The target was the cadmium, zinc and cobalt-transporting ATPase from Bacillota.

Target sequence: MKKRFILEGIECANCAAKMENAINKLDGVKEATVNFMTQKLVIEGEDEKMPIIVQEAEKIVKDIESHVVMKKA

Starting antibody Fv, numbered sequentially along each chain: VH: EVQLVESGGGLVQPGGSLRLSCAASGFTFSDYLMNWVRQAPGKGLEWVGQIRRETDSYTTHYAESVKGRFTISRDDSKNSLYLQMNSLKTEDTAVYYCARLNPIEDSFDYWGQGTTVTVSS VL: DIVMTQTPLSLSVTPGQPASISCKSSQSFVNEHKEGTFNWVLQKPGQSPQRLIYEVSNRSSGVPDRFSGSGSGTDFTLKISRVEAEDVGVYYCMQALGSPTFGQGTKLEIK

The predicted pose of the binder on its target:
Amino acid sequence: MKKRFILEGIECANCAAKMENAINKLDGVKEATVNFMTQKLVIEGEDEKMPIIVQEAEKIVKDIESHVVMKKA
Amino acid sequence: EVQLVESGGGLVQPGGSLRLSCAASGFTFSDYLMNWVRQAPGKGLEWVGQIRRETDSYTTHYAESVKGRFTISRDDSKNSLYLQMNSLKTEDTAVYYCARLNPIEDSFDYWGQGTTVTVSS
Amino acid sequence: DIVMTQTPLSLSVTPGQPASISCKSSQSFVNEHKEGTFNWVLQKPGQSPQRLIYEVSNRSSGVPDRFSGSGSGTDFTLKISRVEAEDVGVYYCMQALGSPTFGQGTKLEIK
Repeated sequence: MKKRFILEGIECANCAAKMENAINKLDGVKEATVNFMTQKLVIEGEDEKMPIIVQEAEKIVKDIESHVVMKKA
Repeated sequence: EVQLVESGGGLVQPGGSLRLSCAASGFTFSDYLMNWVRQAPGKGLEWVGQIRRETDSYTTHYAESVKGRFTISRDDSKNSLYLQMNSLKTEDTAVYYCARLNPIEDSFDYWGQGTTVTVSS
Repeated sequence: DIVMTQTPLSLSVTPGQPASISCKSSQSFVNEHKEGTFNWVLQKPGQSPQRLIYEVSNRSSGVPDRFSGSGSGTDFTLKISRVEAEDVGVYYCMQALGSPTFGQGTKLEIK
């Protein structure tokens, strides 16, 4: 399944790359992308693990840029 | 119907300043990332910069060719986008378009009609 | 910046015949989601640019089905199955993966 989010407040292109890399390492993630310019996060992963993946992705985003809000697209 | 209408173009000498406006209608302007794109005479399209939303504290990004000289702003209460151009050069001569970025479709889904800026001595 | 290189830069086509425009990026888009930042823009004579195709292959509203887009990685193609007089203009590929950049443009003319 795919989930799409908007990363409101993202200010740092290097931070976007770090978020993408860290989310791609989560168990059950097939592919995650962060587009800094459009602020879009897409996570593709195993259906049954997706709720945990989203929770962990939100922690990763906050750990890297604490002011960023991850909203459903 | 989505509409974007640019204004404020004109003739200016090198080193001068000019302020462009873009009036938006037919959509919730405050929800969108707004961009300026320009086209020099007989040339292709060049992205100029972007302004983000209030929830992003209206942060801006610019092409290297205009950084430090151009400032993008917006007034969401007036559905308006602005481009302040300072220290203008002859190479800034172009038609300037405002363009709406669709963040779901990762593309400029609507463009204005353009306003012409000519920088000449 | 990602450089987008179009070929050909000019194309003269007999009405009813097909046309094909290539766009090559200086960086691989690497996956489907990043490829979705690739799109095509058309500028008809005397008009402002308009979005033609987004997410590689999706036609914008009002675009006839004789237009099709395809591609992956670094190589993308716009095809017109049967060119009509209204198709004249300059076609630009572009990307929104990073700071937006455009190809040089391909001018399509009727011969």

All structures and outcomes here were computed predictions, and none was checked by experiment.

In our computational screen, heavy-chain p.Arg53Ile + light-chain p.Lys34His was predicted to weaken binding greatly. In the starting design, our first reference, Arg53 in CDR-H2 hydrogen-bonded to target Gln39, while Lys34 in CDR-L1 formed a salt bridge with target Glu20 and lay against Thr33. The candidate could not be placed reliably on the target. Losing two long, positive side chains may have been responsible, but their effects could not be separated.

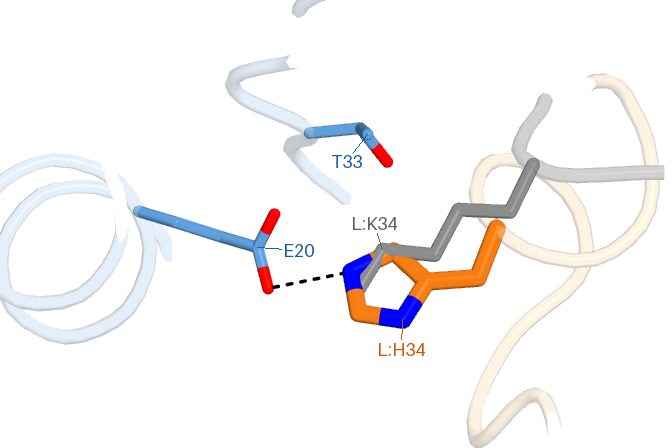
Light-chain p.Lys34His beside target Glu20 and Thr33, with the old side chain gray, the new one orange and target residues blue. The close-ups each come from a single predicted structure, whose polar contacts are dashed; some don't hold up in repeat predictions, and the text doesn't count them.

Computed for light-chain p.Leu97Thr: essentially unaltered binding. Leu97 in CDR-L3 only grazed target Asn35, and threonine merely brushed Asn35, Phe36 and Met37. Light-chain Glu32 also came near the like-charged target Glu31. Position 97 seemed peripheral, and the mutation was not kept.

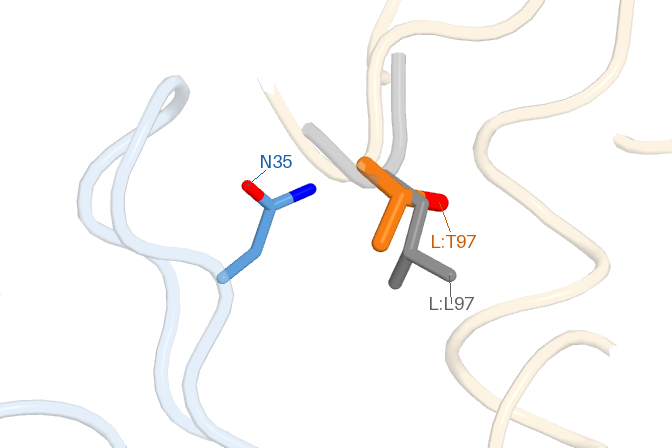
Light-chain p.Leu97Thr near target Asn35.

Consider heavy-chain p.Leu101Phe + light-chain p.Pro100Gly, which sharply worsened predicted binding. Leu101 in CDR-H3 had rested on target Thr38, and Pro100 in CDR-L3 on Met37 in the same target loop. No dependable complex emerged. Phenylalanine may have crowded that loop, or glycine may have cost both the nonpolar surface and the rigidity of proline.

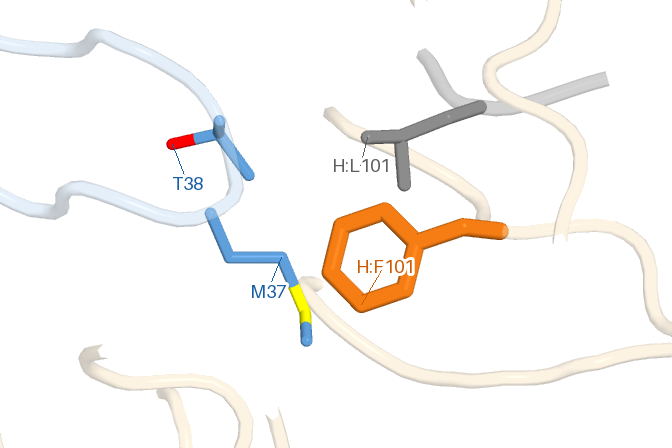
Heavy-chain p.Leu101Phe with target Met37 and Thr38.

Heavy-chain p.Leu33Tyr + p.Arg52Tyr was predicted to weaken binding severely. Leu33 in CDR-H1 had contacted target Thr38. Arg52 in CDR-H2 had hydrogen-bonded to the target backbone at Ile10 and Phe36 while lying against Gln39. Arginine can donate hydrogen bonds in several directions, so tyrosine was probably a poor substitute for bridging two loops. Added bulk at position 33 could also have hurt, and the modelled placement was too uncertain to tell.

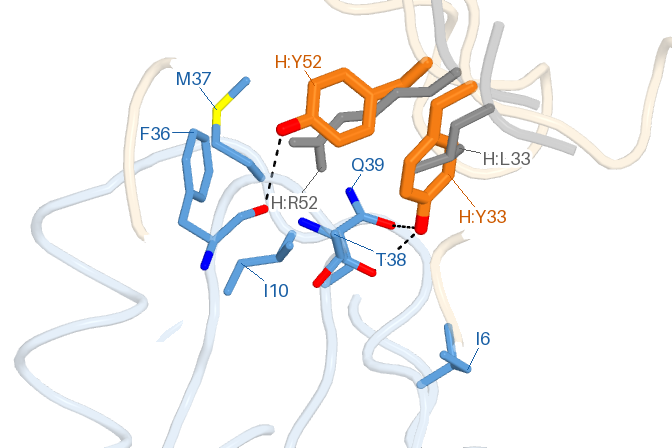
Heavy-chain p.Leu33Tyr + p.Arg52Tyr among target Ile6, Ile10 and Phe36 to Gln39.

Computed for heavy-chain p.Gln50Arg + p.Arg53Asn: much weaker binding. Gln50 in CDR-H2 had sat against target Met37 and hydrogen-bonded to its backbone, while Arg53 reached target Gln39. With no trustworthy structure to inspect, one possibility was that arginine needed too much room at position 50, and another was that asparagine lacked the reach or charge useful at 53.

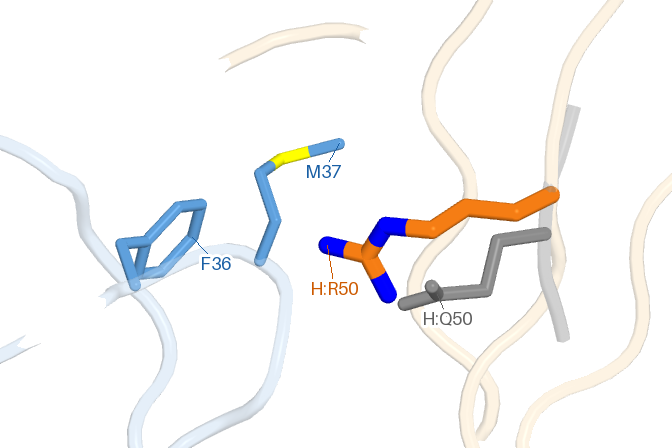
Heavy-chain p.Gln50Arg beside target Phe36 and Met37.

Consider light-chain p.Asn31Gly + p.His33Asn, which left predicted binding about where it was. In CDR-L1, glycine gave up the hydrogen bond from Asn31 to target Glu31. His33 had covered target Lys2, Glu31, Thr33 and Val42 and hydrogen-bonded to Glu44. Asparagine kept the Thr33 and Val42 contacts and hydrogen-bonded to Lys2 instead. These target strands appeared to accept more than one polar arrangement, and the reference stayed unchanged.

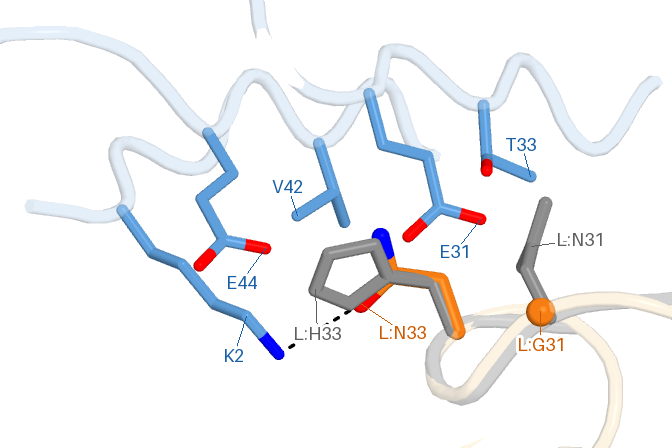
Light-chain p.Asn31Gly + p.His33Asn facing target Lys2, Glu31, Thr33, Val42 and Glu44.

In our screen, heavy-chain p.Thr55Val + p.Ile104Val was predicted to strengthen binding. Thr55 in CDR-H2 had hardly reached target Glu8 and Gly9, whereas valine settled against Glu8. Position 104 in CDR-H3 kept its backbone hydrogen bond to target Lys40. Replacing a hydroxyl with a methyl at 55 may have suited the aliphatic part of the glutamate, although neither mutation was tested alone. The candidate became the reference.

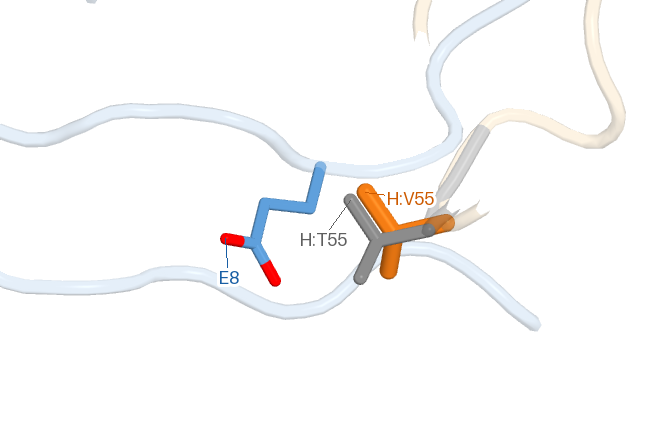
Heavy-chain p.Thr55Val next to target Glu8.

Computed for heavy-chain p.Leu33Ile + p.Val55Asp: far weaker binding. In the reference, Leu33 lay against target Thr38 and Gln39, and Val55 against target Glu8. The candidate found no convincing position on the target. Aspartate would have brought a negative charge close to that glutamate, and the beta branch of isoleucine may have fitted poorly against the target loop.

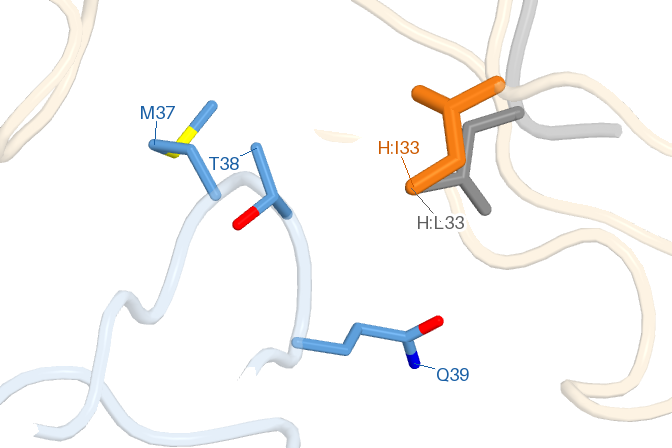
Heavy-chain p.Leu33Ile with target Met37, Thr38 and Gln39.

Consider heavy-chain p.Asp56His, which worsened modelled binding. Asp56 in CDR-H2 had hydrogen-bonded to both the target Gly9 backbone and Gln39. Histidine kept the Gly9 bond and touched target Glu11, but lost the Gln39 bond. Heavy-chain Arg52 also shifted its packing from target Gln39 to Phe36. The small carboxylate therefore seemed to help organize the contacts around Gln39.

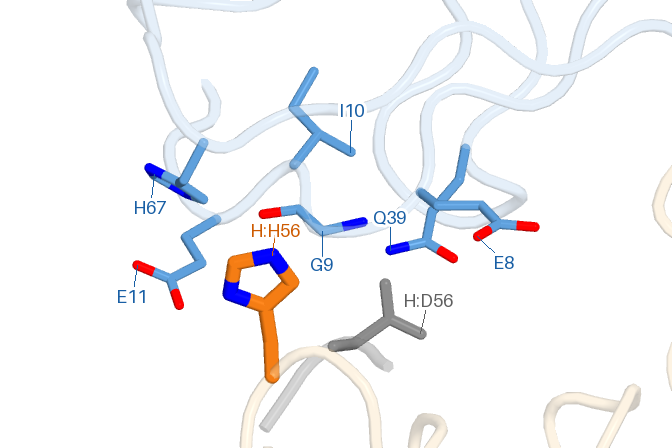
Heavy-chain p.Asp56His among target Glu8 to Glu11, Gln39 and His67.

Heavy-chain p.Arg52Val + p.Asp56His was predicted to weaken binding drastically. Both original residues had gripped the target backbone, Arg52 at Ile10 and Phe36 and Asp56 at Gly9. Histidine alone had still given an interpretable complex, but this pair did not. The extra damage pointed to valine, whose short hydrocarbon side chain could not replace the hydrogen bonds of arginine.

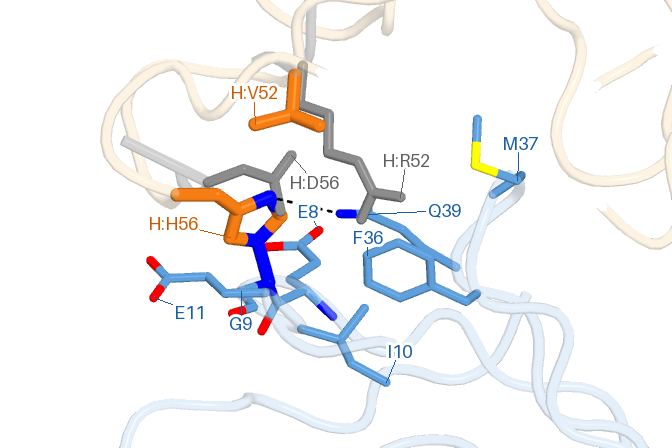
Heavy-chain p.Arg52Val + p.Asp56His with target Glu8 to Glu11, Phe36, Met37 and Gln39.

Computed for heavy-chain p.Asp56His + light-chain p.His33Asn: much weaker binding. Asp56 had linked target Gly9 and Gln39, and His33 had covered target Lys2, Glu31, Thr33 and Val42. No reliable new contacts could be read. Asparagine had been tolerated earlier alongside light-chain p.Asn31Gly, yet this pair fared worse than heavy-chain p.Asp56His alone. Perhaps the broader light-chain contact mattered more once CDR-H2 was compromised.

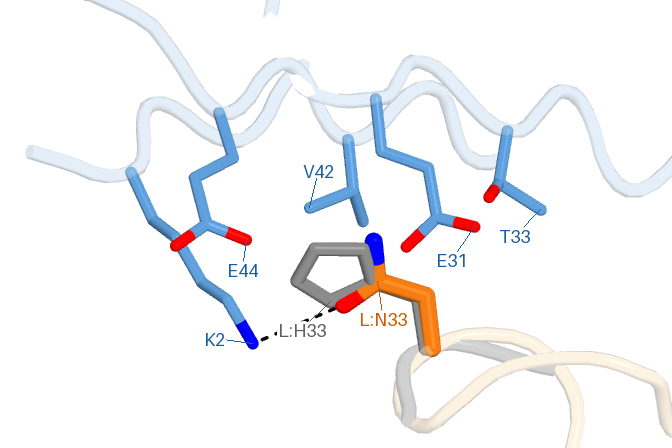
Light-chain p.His33Asn opposite target Lys2, Glu31, Thr33, Val42 and Glu44.

Consider heavy-chain p.Arg52Ile + p.Thr59Lys, which greatly worsened predicted binding. Thr59 in CDR-H2 had only skimmed target Glu11. Lysine might in principle have paired with that acid, but no credible complex was obtained. Isoleucine could not reproduce the bonds from Arg52 to the target backbone, a likely cause given the similar results with tyrosine and valine.

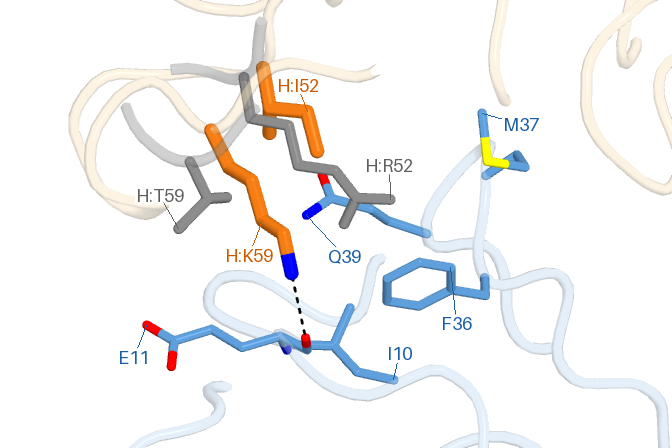
Heavy-chain p.Arg52Ile + p.Thr59Lys near target Ile10, Glu11, Phe36, Met37 and Gln39.

In our screen, heavy-chain p.Asp106Glu + light-chain p.Thr37Ala was predicted to strengthen binding greatly. Glu106 in CDR-H3 preserved the hydrogen bond and packing with target Thr38 and the salt bridge to Lys40. It also hydrogen-bonded to target Asn35 and lay along Lys40. Position 37 in CDR-L1 only grazed target Asn35 before and after. The extra methylene of glutamate plausibly supplied the reach, and alanine may have made room, but the credit could not be divided.

Elsewhere, heavy-chain Arg52 gained a hydrogen bond to the target Met37 backbone, heavy-chain Arg53 gained a salt bridge to target Glu8, and light-chain His33 settled against target Glu44. Heavy-chain framework Trp47 lost contact with target Met37. Both mutations were carried into the new reference.

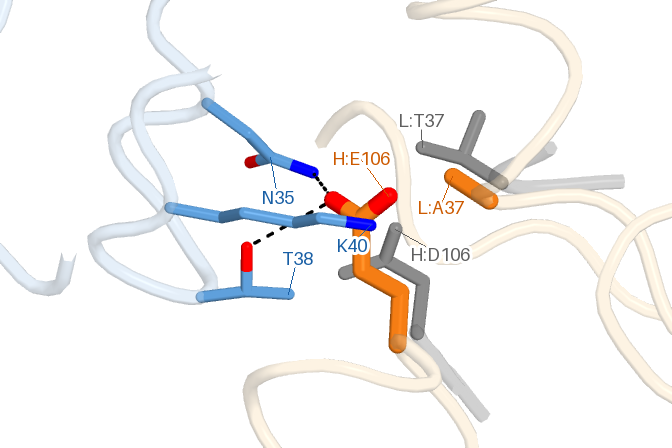
Heavy-chain p.Asp106Glu + light-chain p.Thr37Ala with target Asn35, Thr38 and Lys40.

Computed for heavy-chain p.Pro103Gln: tighter binding. Pro103 in CDR-H3 had rested on target Ile6. Glutamine kept that contact and added hydrogen bonds to the target Thr38 backbone and to Gln39, while heavy-chain Arg53 gave up its own bond to Gln39. The amide apparently satisfied polar groups that proline could not, without sacrificing packing. This candidate became the reference.

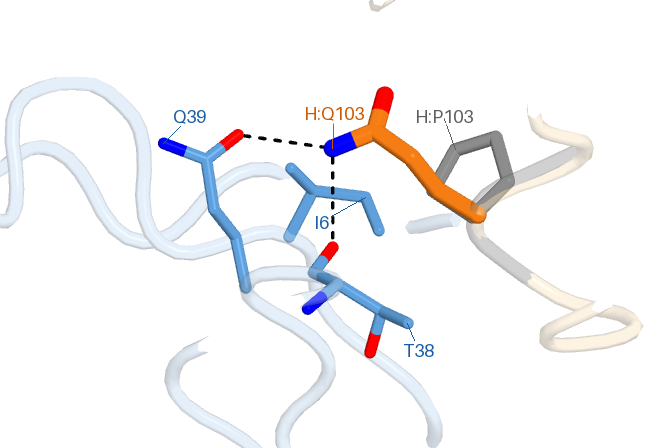
Heavy-chain p.Pro103Gln beside target Ile6, Thr38 and Gln39.

Consider light-chain p.Asn31Ser, which left predicted binding much the same. Serine retained the hydrogen bond to target Glu31 but lost the packing that asparagine had provided. Together with the earlier glycine candidate, this suggested that position 31 tolerated small residues. The reference kept asparagine.

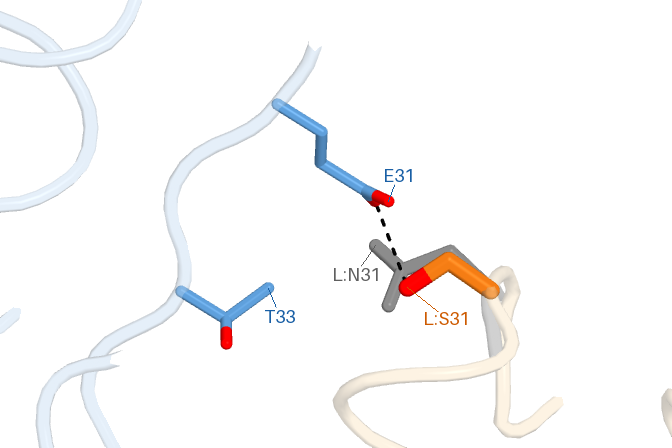
Light-chain p.Asn31Ser near target Glu31 and Thr33.

Heavy-chain p.Asp56Asn + light-chain p.His33Tyr was predicted to weaken binding. Tyrosine reproduced the contacts of histidine, including the hydrogen bond to target Glu44. Asn56, however, lost the bonds to target Gly9 and Gln39 and bonded to Glu11. Heavy-chain Arg52 and Thr59 also engaged target Glu11, and heavy-chain Val55 left target Glu8. This rearrangement of CDR-H2 looked the likelier cause, and its new contacts apparently did not repay the lost ones.

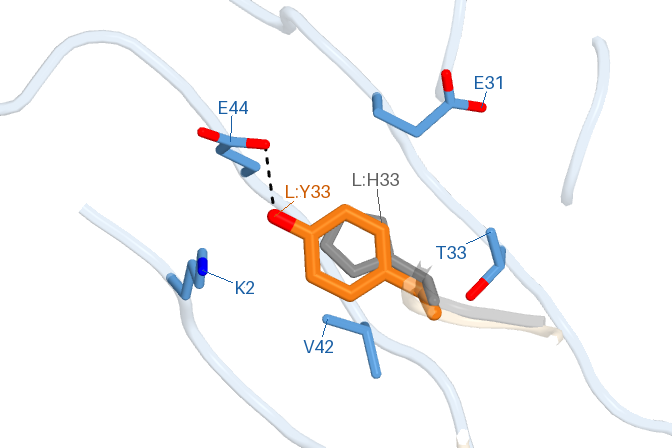
Light-chain p.His33Tyr against target Lys2, Glu31, Thr33, Val42 and Glu44.

Computed for heavy-chain p.Arg53Phe + light-chain p.Leu97Ser: far weaker binding. Phenylalanine still touched target Glu8 but could not form the salt bridge that Arg53 had made. Ser97, like leucine before it, made only glancing contact with target Asn35. Since threonine had been tolerated at 97, the lost charge pair was the more plausible explanation, although serine was not tested alone.

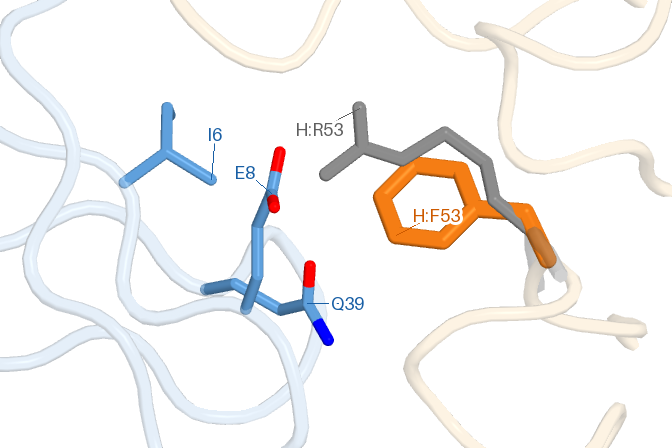
Heavy-chain p.Arg53Phe with target Ile6, Glu8 and Gln39.

Consider heavy-chain p.Arg53Gln + p.Glu106Ala, which severely worsened modelled binding. Gln53 made no lasting contact in place of the salt bridge to target Glu8. Ala106 scarcely reached target Thr38 and Lys40, losing the hydrogen bonds to Asn35 and Thr38 and the Lys40 salt bridge. Charged anchors in two CDRs disappeared together, and both losses probably contributed.

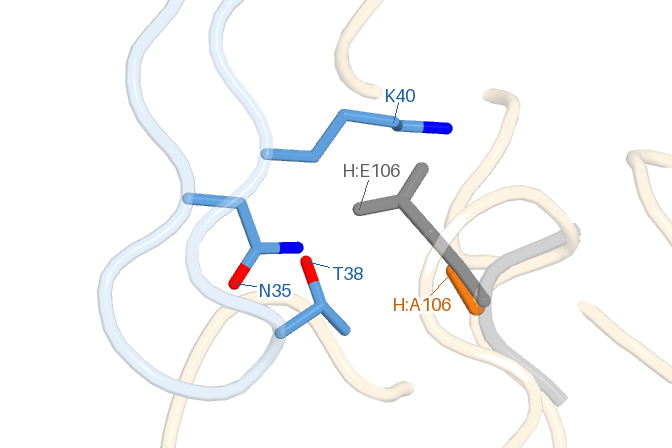
Heavy-chain p.Glu106Ala beside target Asn35, Thr38 and Lys40.

The best candidate overall carried heavy-chain p.Thr55Val + p.Pro103Gln + p.Ile104Val + p.Asp106Glu with light-chain p.Thr37Ala. It was predicted to bind far better than the starting design, and its interface was modelled with confidence.

Its sequence: VH: EVQLVESGGGLVQPGGSLRLSCAASGFTFSDYLMNWVRQAPGKGLEWVGQIRREVDSYTTHYAESVKGRFTISRDDSKNSLYLQMNSLKTEDTAVYYCARLNQVEESFDYWGQGTTVTVSS VL: DIVMTQTPLSLSVTPGQPASISCKSSQSFVNEHKEGAFNWVLQKPGQSPQRLIYEVSNRSSGVPDRFSGSGSGTDFTLKISRVEAEDVGVYYCMQALGSPTFGQGTKLEIK

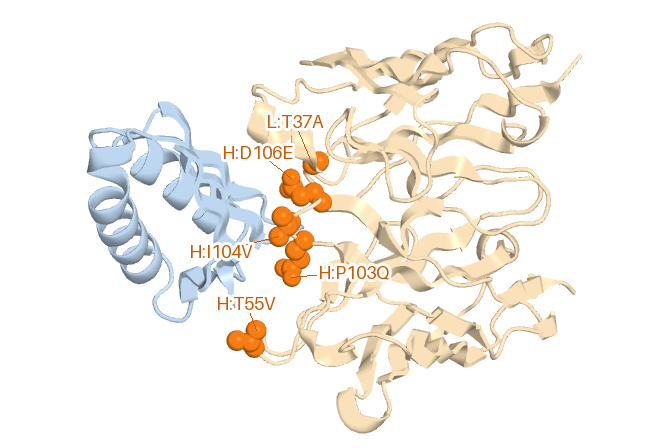
The whole final complex, with the target pale blue, the binder pale orange and side chains that differ from the start as orange spheres.

The predictions favored a binder that surrounded the target segment from Asn35 to Lys40 with well-placed polar groups. In heavy-chain CDR-H3, that meant a glutamate at 106 long enough to reach target Asn35, Thr38 and Lys40, accompanied by a small light-chain Ala37. It also meant a heavy-chain glutamine at 103 that could both pack and hydrogen-bond. In CDR-H2, they favored Arg52 for the target backbone, Asp56 for target Gly9 and Gln39, and a positive Arg53 with a small nonpolar Val55 beside target Glu8.

Heavy-chain Leu33, Gln50 and Leu101 and light-chain Lys34 and Pro100 looked worth preserving, although each was changed only as part of a pair. Light-chain positions 31 and 97 offered more freedom, as did 33 when CDR-H2 was intact. The predictions argued against replacing heavy-chain Arg52 with hydrophobic or aromatic residues and against removing the charges at heavy-chain 53, 56 or 106. More tentatively, they disfavored an acid beside target Glu8 and extra bulk against target Met37 and Thr38.